The target was a glutaredoxin family protein from a Deltaproteobacteria bacterium.

Target sequence: MMHAAPVLLYTRTGCPYCAAMRAELAARGVAVREVNLTEHPEAVAELLKVTRGRRIVPVVVGGGRIEIAPEGGSSF

Starting nanobody, numbered sequentially along the chain: QVKLEESGGGSVQAGGSLRLSCAASGHTSSISSMGWFRQVPGKEREGVARIKVGDGTAWYADSVRDRFTISQDNAKNTVYLQMNSLKLEDTAIYYCTLRILGPPGDPFSIAVWGQGTQVTVSS

Folding the sequences together gives this model.
């Protein structure tokens, strides 16, 4: 049973790499708060700060760490 | 601990081909994926291609799609990058990378980087 603080997972609708990352994190017992950029376009500005200008998903953020499309991603 | 052995770089004329290899050794059981980043001096590193060890799913940067092919030999923990139709803008240092999953509950992974292999494309 996991009680770690959730990480942010930035996604877009229809992104197969986002679906795969969601499944990986779930399988590893990681609590996730998903930010779907298709549904929340206002959050794109924050993504761009995190990625230093890269428009790509998925992005995992938490604990002062960032992983940008670690298994590949979808540009938008 | 994991070690990477990279090979296959060099110089080639535009339109030519090169094949990069990257072999992982050591404690390889937790490797989730392997691939390449590249870096042009003065620019940030960019991902080039990556292959998931488990199912062989490949990802490519848009700039190399249809010209580069990543493949793997799981028995040897080795990946290959076939680079065809090379262009001047493909000139860079190519770093083999691998992703090692952390323990259960850890949202992040460990990246291991090779020392880099120069690829130079001339006209």
């Amino acid at each position: 049973m996991m009680h770690a603080a959730p990480v942010l997972l930035y996604t877009r609708t229809g992104c197969p790499y986002c679906a795969a990352m969601r499944a990986e994190l779930a399988a590893r017992g990681v609590a996730v708060r998903e930010v779907n950029l298709t549904e929340h376009p206002e959050a794109v500005a924050e993504l761009l700060k995190v990625t230093r200008g890269r428009r790509i998903v998925p992005v995992v953020v938490g604990g002062g760490r960032i992983e940008i499309a670690p298994e590949g991603g979808s540009s938008f | 601990q994991v070690k990477l052995e990279e090979s296959g770089g060099g110089s080639v004329q535009a339109g030519g081909s090169l094949r990069l290899s990257c072999a992982a050794s050591g404690h390889t059981s937790s490797i989730s994926s392997m691939g390449w980043f590249r870096q042009v001096p003065g620019k940030e590193r960019e991902g080039v291609a990556r292959i998931k060890v488990g199912d062989g799913t490949a990802w490519y940067a848009d700039s190399v799609r249809d010209r580069f092919t990543i493949s793997q030999d799981n028995a040897k923990n080795t990946v290959y990058l076939q680079m065809n139709s090379l262009k001047l803008e493909d000139t860079a240092i190519y770093y083999c990378t691998l992703r090692i999953l952390g323990p259960p509950g850890d949202p992040f992974s460990i990246a291991v980087w090779g020392q880099g292999t120069q690829v130079t494309v001339s006209s």

All structures and binding outcomes described here were computed, not measured.

## Round 1: Pro107Tyr

Pro107Tyr enlarged a binder CDR3 residue that rested on target Val7 and Val30. Computed binding went down, and the starting design remained the running best. The variant had no reliable placement, perhaps because tyrosine was too bulky for this hydrophobic patch.

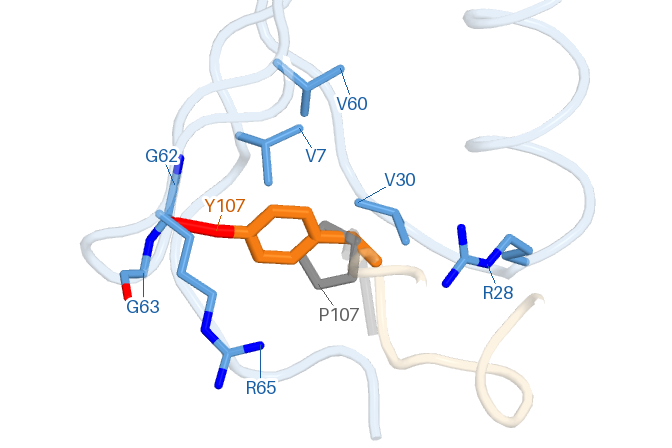
Pro107Tyr, with the old side chain gray, the new one orange and target residues, including Val7 and Val30, blue. Only one of the repeated predictions is pictured each time, with dashes for its possible hydrogen bonds; some don't hold up in repeat predictions, and the text doesn't count them.

## Round 2: Ser32Arg+Pro107Arg

Ser32Arg+Pro107Arg replaced the same proline and a CDR1 serine hydrogen-bonded to target Glu71. The variant was a poorer predicted binder and was dropped. Its pose was uncertain; a charge beside the target's valines may have been unfavorable, but neither mutation was tested alone.

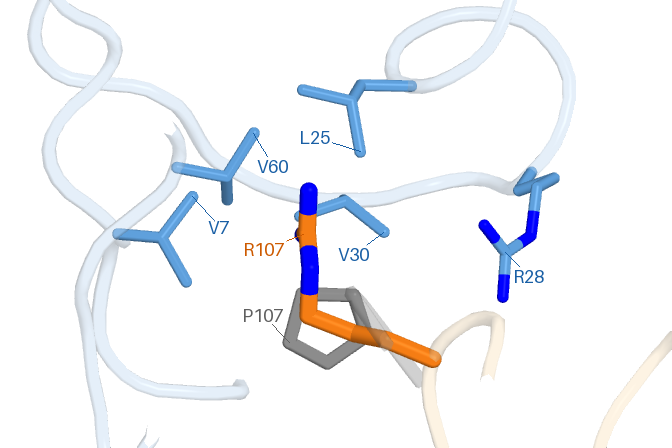
Pro107Arg, overlaid on the earlier pose, near target Val7, Arg28 and Val30.

## Round 3: Phe108Val

Phe108Val shrank a CDR3 side chain lying against target Val7, Val60, Gly62, Arg65 and Glu67. By the model, the variant was less likely to bind. No dependable complex emerged, and valine probably could not cover the strand surface that the ring had spanned.

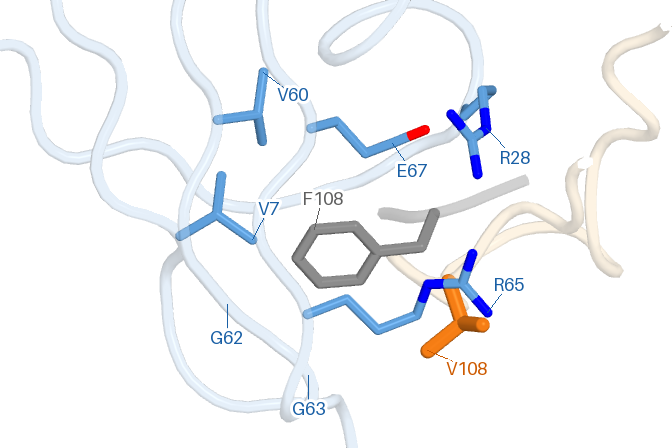
Phe108Val beside target Val7, Val60, Arg65 and Glu67.

## Round 4: Trp59Val

Trp59Val removed a CDR2 tryptophan that contacted target Tyr17, Gly72 and Gly73 and hydrogen-bonded to the Gly73 backbone. Computed binding went up sharply, making this the running best. Val59 sat against target helix residues Pro16 and Tyr17. Binder Ala61 gained a backbone hydrogen bond to Tyr17, and binder Glu44 a salt bridge to target Arg54. The smaller residue may have let the framework settle closer.

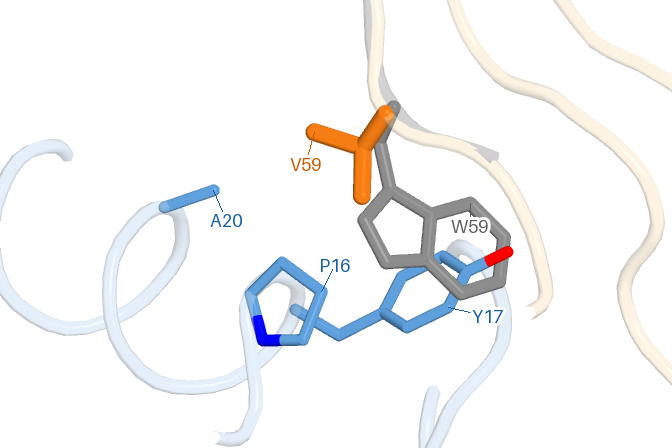
Trp59Val near target Pro16, Tyr17 and Ala20, with the old binder overlaid on the new pose.

## Round 5: Pro103His+Ser109Arg

Pro103His+Ser109Arg altered CDR3, where the Pro103 backbone hydrogen-bonded to target Arg28, and Ser109 to target Glu67. The pair was expected to give a much weaker binder than the Trp59Val design. Without a trustworthy pose, contacts could not explain the loss.

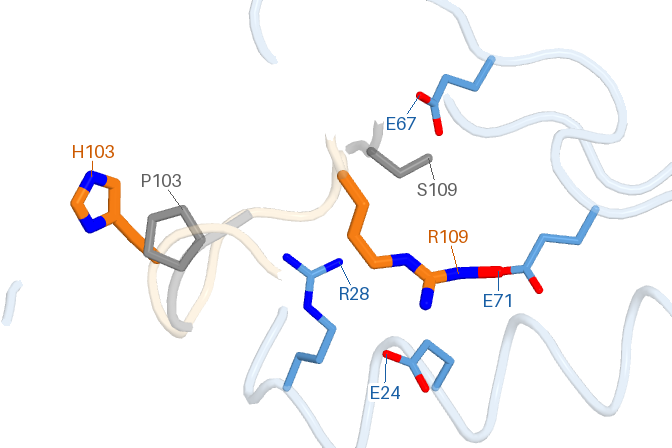
Pro103His+Ser109Arg with target Glu24, Arg28, Glu67 and Glu71.

## Round 6: Ser109Arg

Ser109Arg alone replaced the serine that held target Glu67 through its backbone and side chain. Computed binding fell steeply. Arg109 formed salt bridges with target Glu24 and Glu71, while binder Arg99 lost its own to those residues. The new arginine apparently displaced an existing partner while sacrificing the serine's hydrogen bonds.

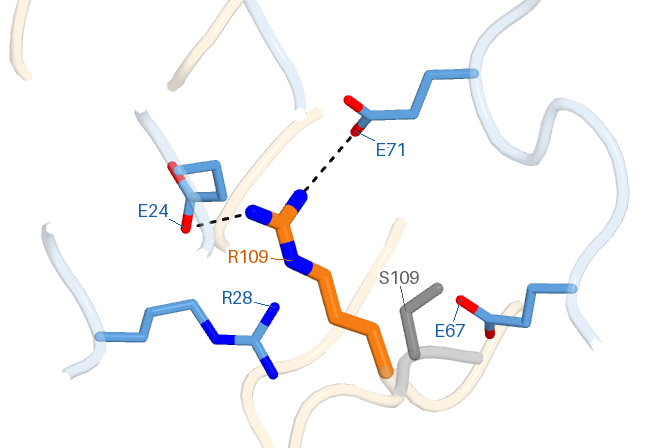
Ser109Arg among target Glu24, Arg28, Glu67 and Glu71.

## Round 7: Gly105Asn+Ser109Arg

Gly105Asn+Ser109Arg changed that serine together with a CDR3 glycine whose backbone bonded to the backbone of target Arg28. The result was a far poorer predicted binder. Asn105 made no lasting contact, and Arg109 again took over the Glu24 and Glu71 salt bridges, close to the like-charged Arg28. Ser109Arg may have been enough to cause the decline.

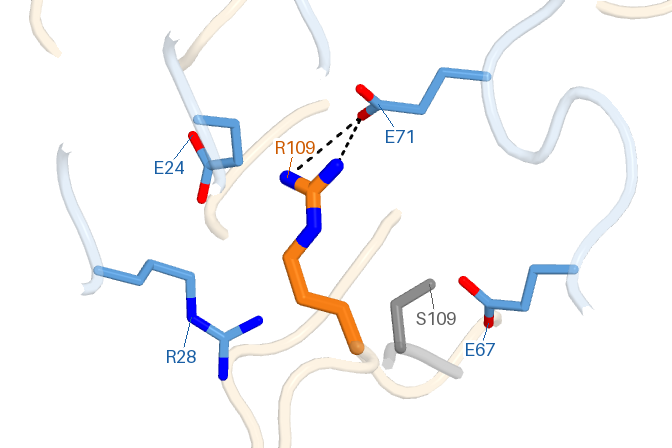
Ser109Arg in the double mutant, with target Glu24, Arg28 and Glu71.

## Round 8: Pro103His

Pro103His alone replaced the proline whose backbone bonded to target Arg28. Computed binding went down. His103 kept that bond, but binder Arg99 lost its salt bridge to target Glu24, and binder Ser109 its side-chain bond to target Glu67. Proline's rigidity may have helped organize the loop.

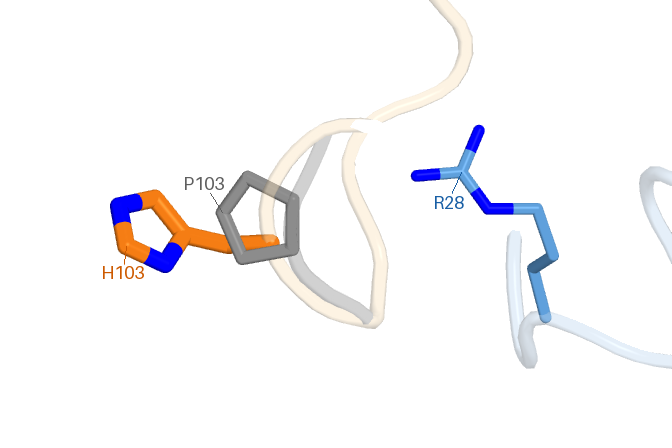
Pro103His next to target Arg28.

## Round 9: Lys52Tyr+Gly105Phe

Lys52Tyr+Gly105Phe put aromatic rings at a CDR2 position that grazed target Glu24 and at the glycine bonded to target Arg28. The model made this variant much less likely to bind. It could not be placed with confidence; either ring might have crowded the interface.

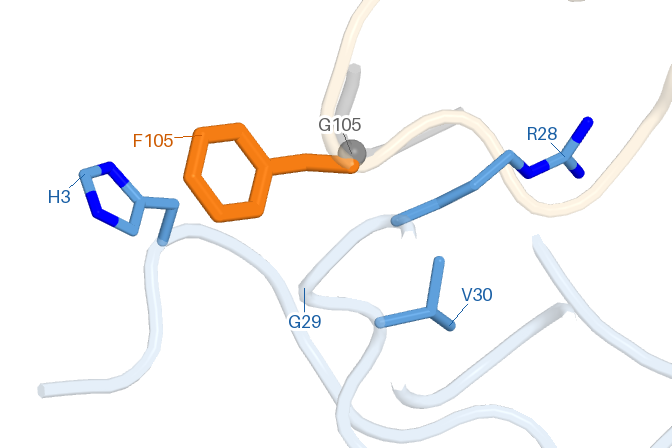
Gly105Phe near target His3, Arg28, Gly29 and Val30.

## Round 10: Pro107Ile

Pro107Ile exchanged the proline on target Val7 and Val30 for another nonpolar residue. A weaker binder was predicted. Ile107 kept those contacts and reached target Gly62, but binder Arg99 and Leu101 lost interactions with target Glu24, and binder Ser109 its backbone bond to target Glu67. Loop shape seemed to matter more than extra packing.

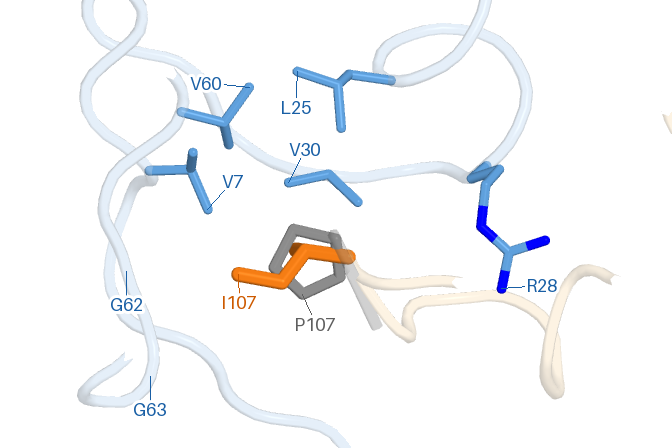
Pro107Ile with target Val7, Val30 and Gly62.

## Round 11: Leu101Glu

Leu101Glu introduced a charge where CDR3 leaned on target Glu24 and Arg28. Computed binding declined, leaving the Trp59Val design as the running best. Glu101 only brushed Arg28, and binder Arg99 lost its salt bridges to target Glu24 and Glu71. Repulsion from Glu24 plausibly outweighed any attraction to Arg28.

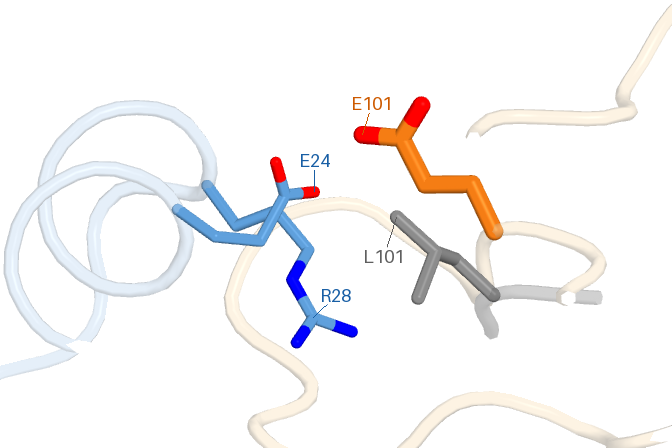
Leu101Glu beside target Glu24 and Arg28.

## Round 12: Lys52Ala+Asp106Glu

Lys52Ala+Asp106Glu trimmed the lysine near target Glu24 and lengthened a CDR3 aspartate whose backbone bonded to target Arg28. This was a better predicted binder, and both mutations joined Trp59Val in the running best. Glu106 kept the backbone bond and added a salt bridge to target Arg65, whereas Ala52 had no persistent contact. Binder Arg50 gained packing against target Tyr17, and binder Glu44 lost its salt bridge. Glutamate's longer reach may have helped, although the two mutations were not separated.

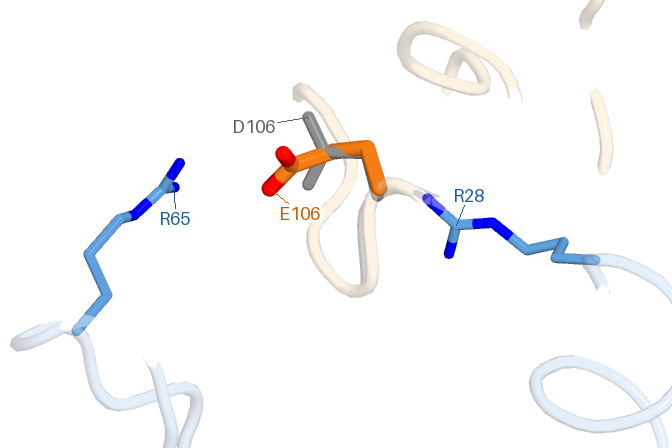
Asp106Glu with target Arg28 and Arg65.

## Round 13: Pro107Asp+Ser109Arg

Pro107Asp+Ser109Arg replaced the proline on target Val7 and Val30 and the serine whose backbone bonded to target Glu67. Computed binding dropped greatly. The binder shifted, with salt bridges from Asp107 to target Arg65 and from Arg109 to Glu67. These presumably failed to repay the lost valine packing and the lost bond between binder Gly105 and target Arg28.

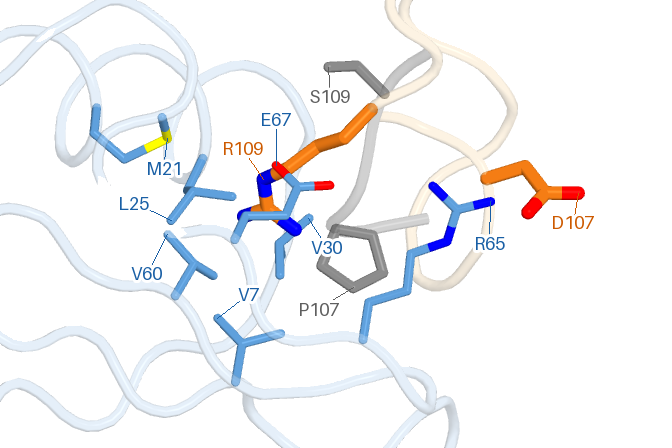
Pro107Asp+Ser109Arg with target Val7, Val30, Arg65 and Glu67.

## Round 14: Arg50Tyr

Arg50Tyr removed a CDR2 arginine that lay against target Tyr17 and formed a salt bridge with target Glu71. The variant was expected to bind far more weakly. No reliable pose was found, and the loss of charge pairing with Glu71 was a likely cause.

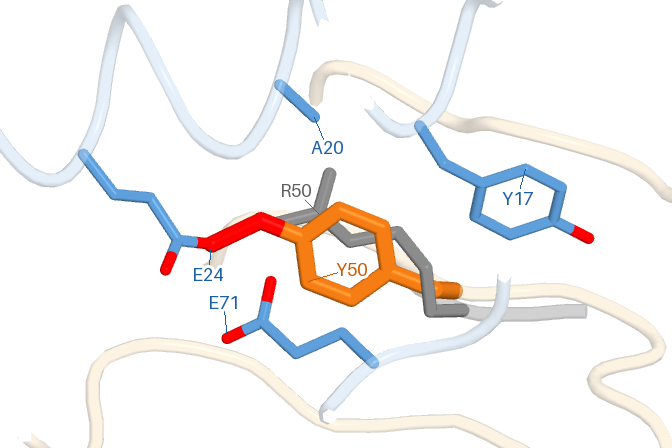
Arg50Tyr near target Tyr17, Glu24 and Glu71.

## Round 15: Val59Trp

Val59Trp restored the original residue where valine touched target Pro16 and Tyr17. The reversion was a much poorer predicted binder. Its placement was uncertain, but the outcome agreed with round 4 in suggesting that a compact side chain suited this helix.

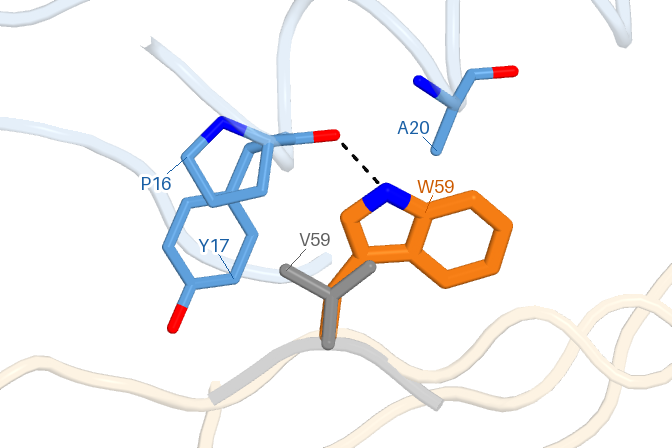
Val59Trp beside target Pro16, Tyr17 and Ala20.

## Round 16: Ser109Arg

Ser109Arg was made on the design carrying Lys52Ala+Trp59Val+Asp106Glu, in which only the serine's backbone bonded to target Glu67. Computed binding went up, and the variant became the running best. Arg109 lay against target Glu24 and the like-charged Arg28 and formed salt bridges with Glu24 and Glu71. Binder Arg99 gave up those bridges and hydrogen-bonded to the backbone of target Pro70.

These contacts resembled those of round 6 and did not explain the reversal. Removing binder Lys52 may have made another positive charge tolerable, or the serine may have had less to lose.

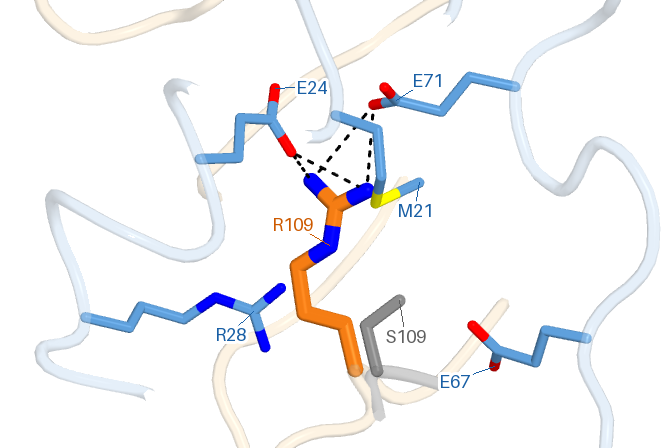
Ser109Arg with target Met21, Glu24, Arg28, Glu67 and Glu71.

## Round 17: Ala52Tyr

Ala52Tyr enlarged a CDR2 residue in marginal contact with target Glu24. The variant was far less likely to bind, by the model. It lacked a well-defined pose, as had the Tyr52 variant in round 9, suggesting too little room for a ring.

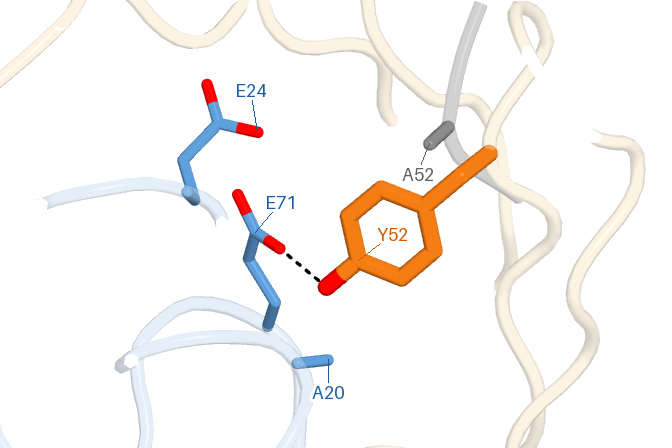
Ala52Tyr near target Ala20, Glu24 and Glu71.

## Round 18: Arg99Val+Arg109Lys

Arg99Val+Arg109Lys replaced two CDR3 arginines, the first bonded to the backbone of target Pro70 and the second paired with target Glu24 and Glu71. Computed binding fell markedly. No convincing complex was obtained. Valine lacks a side-chain hydrogen-bond donor and lysine may have bridged the glutamates less well, but their effects could not be told apart.

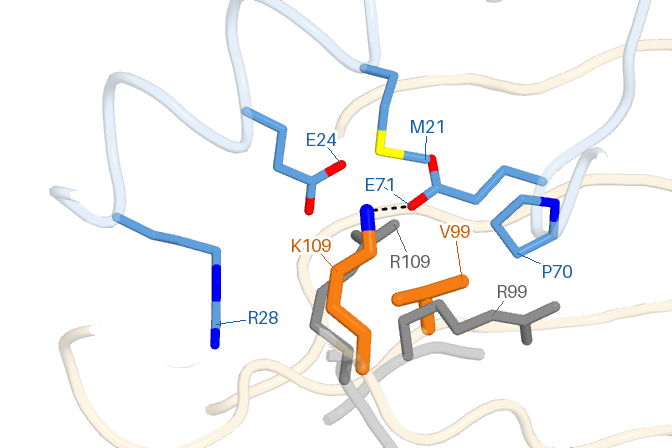
Arg99Val+Arg109Lys with target Glu24, Pro70 and Glu71.

## Final design

The best design came from round 16 and carried Lys52Ala+Trp59Val+Asp106Glu+Ser109Arg. It was a far better predicted binder than the starting nanobody, with a confidently modelled interface.

Final sequence: QVKLEESGGGSVQAGGSLRLSCAASGHTSSISSMGWFRQVPGKEREGVARIAVGDGTAVYADSVRDRFTISQDNAKNTVYLQMNSLKLEDTAIYYCTLRILGPPGEPFRIAVWGQGTQVTVSS

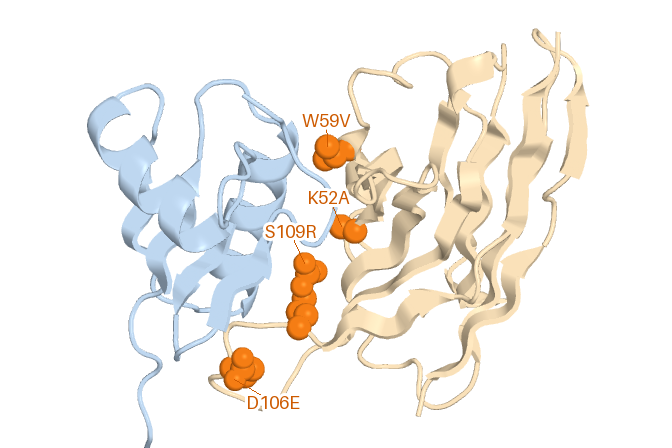
The final complex, with the target pale blue, the binder pale orange and the mutated side chains as orange spheres.

## What the predictions favored

The predictions favored nonpolar CDR3 residues at the interface: Pro107 on target Val7 and Val30, the Phe108 ring on the strands around target Val60, and Leu101 against target Arg28. In CDR2, compact Val59 suited target Pro16 and Tyr17.

Target Glu24 and Glu71 were best met by binder arginines at 50 and 109, with Ser33 also bonding to Glu71 and Arg99 to the target's Pro70 backbone. Arg109 helped only once the binder carried the small Ala52 and the acidic Glu106, which paired with target Arg65.

The predictions disfavored large aromatics at binder positions 52 and 59, tyrosine at 50, an acid at 101, valine at 108, and every tested replacement of Pro103 or Pro107. Gly105 was changed only alongside other mutations, so its role remained unresolved.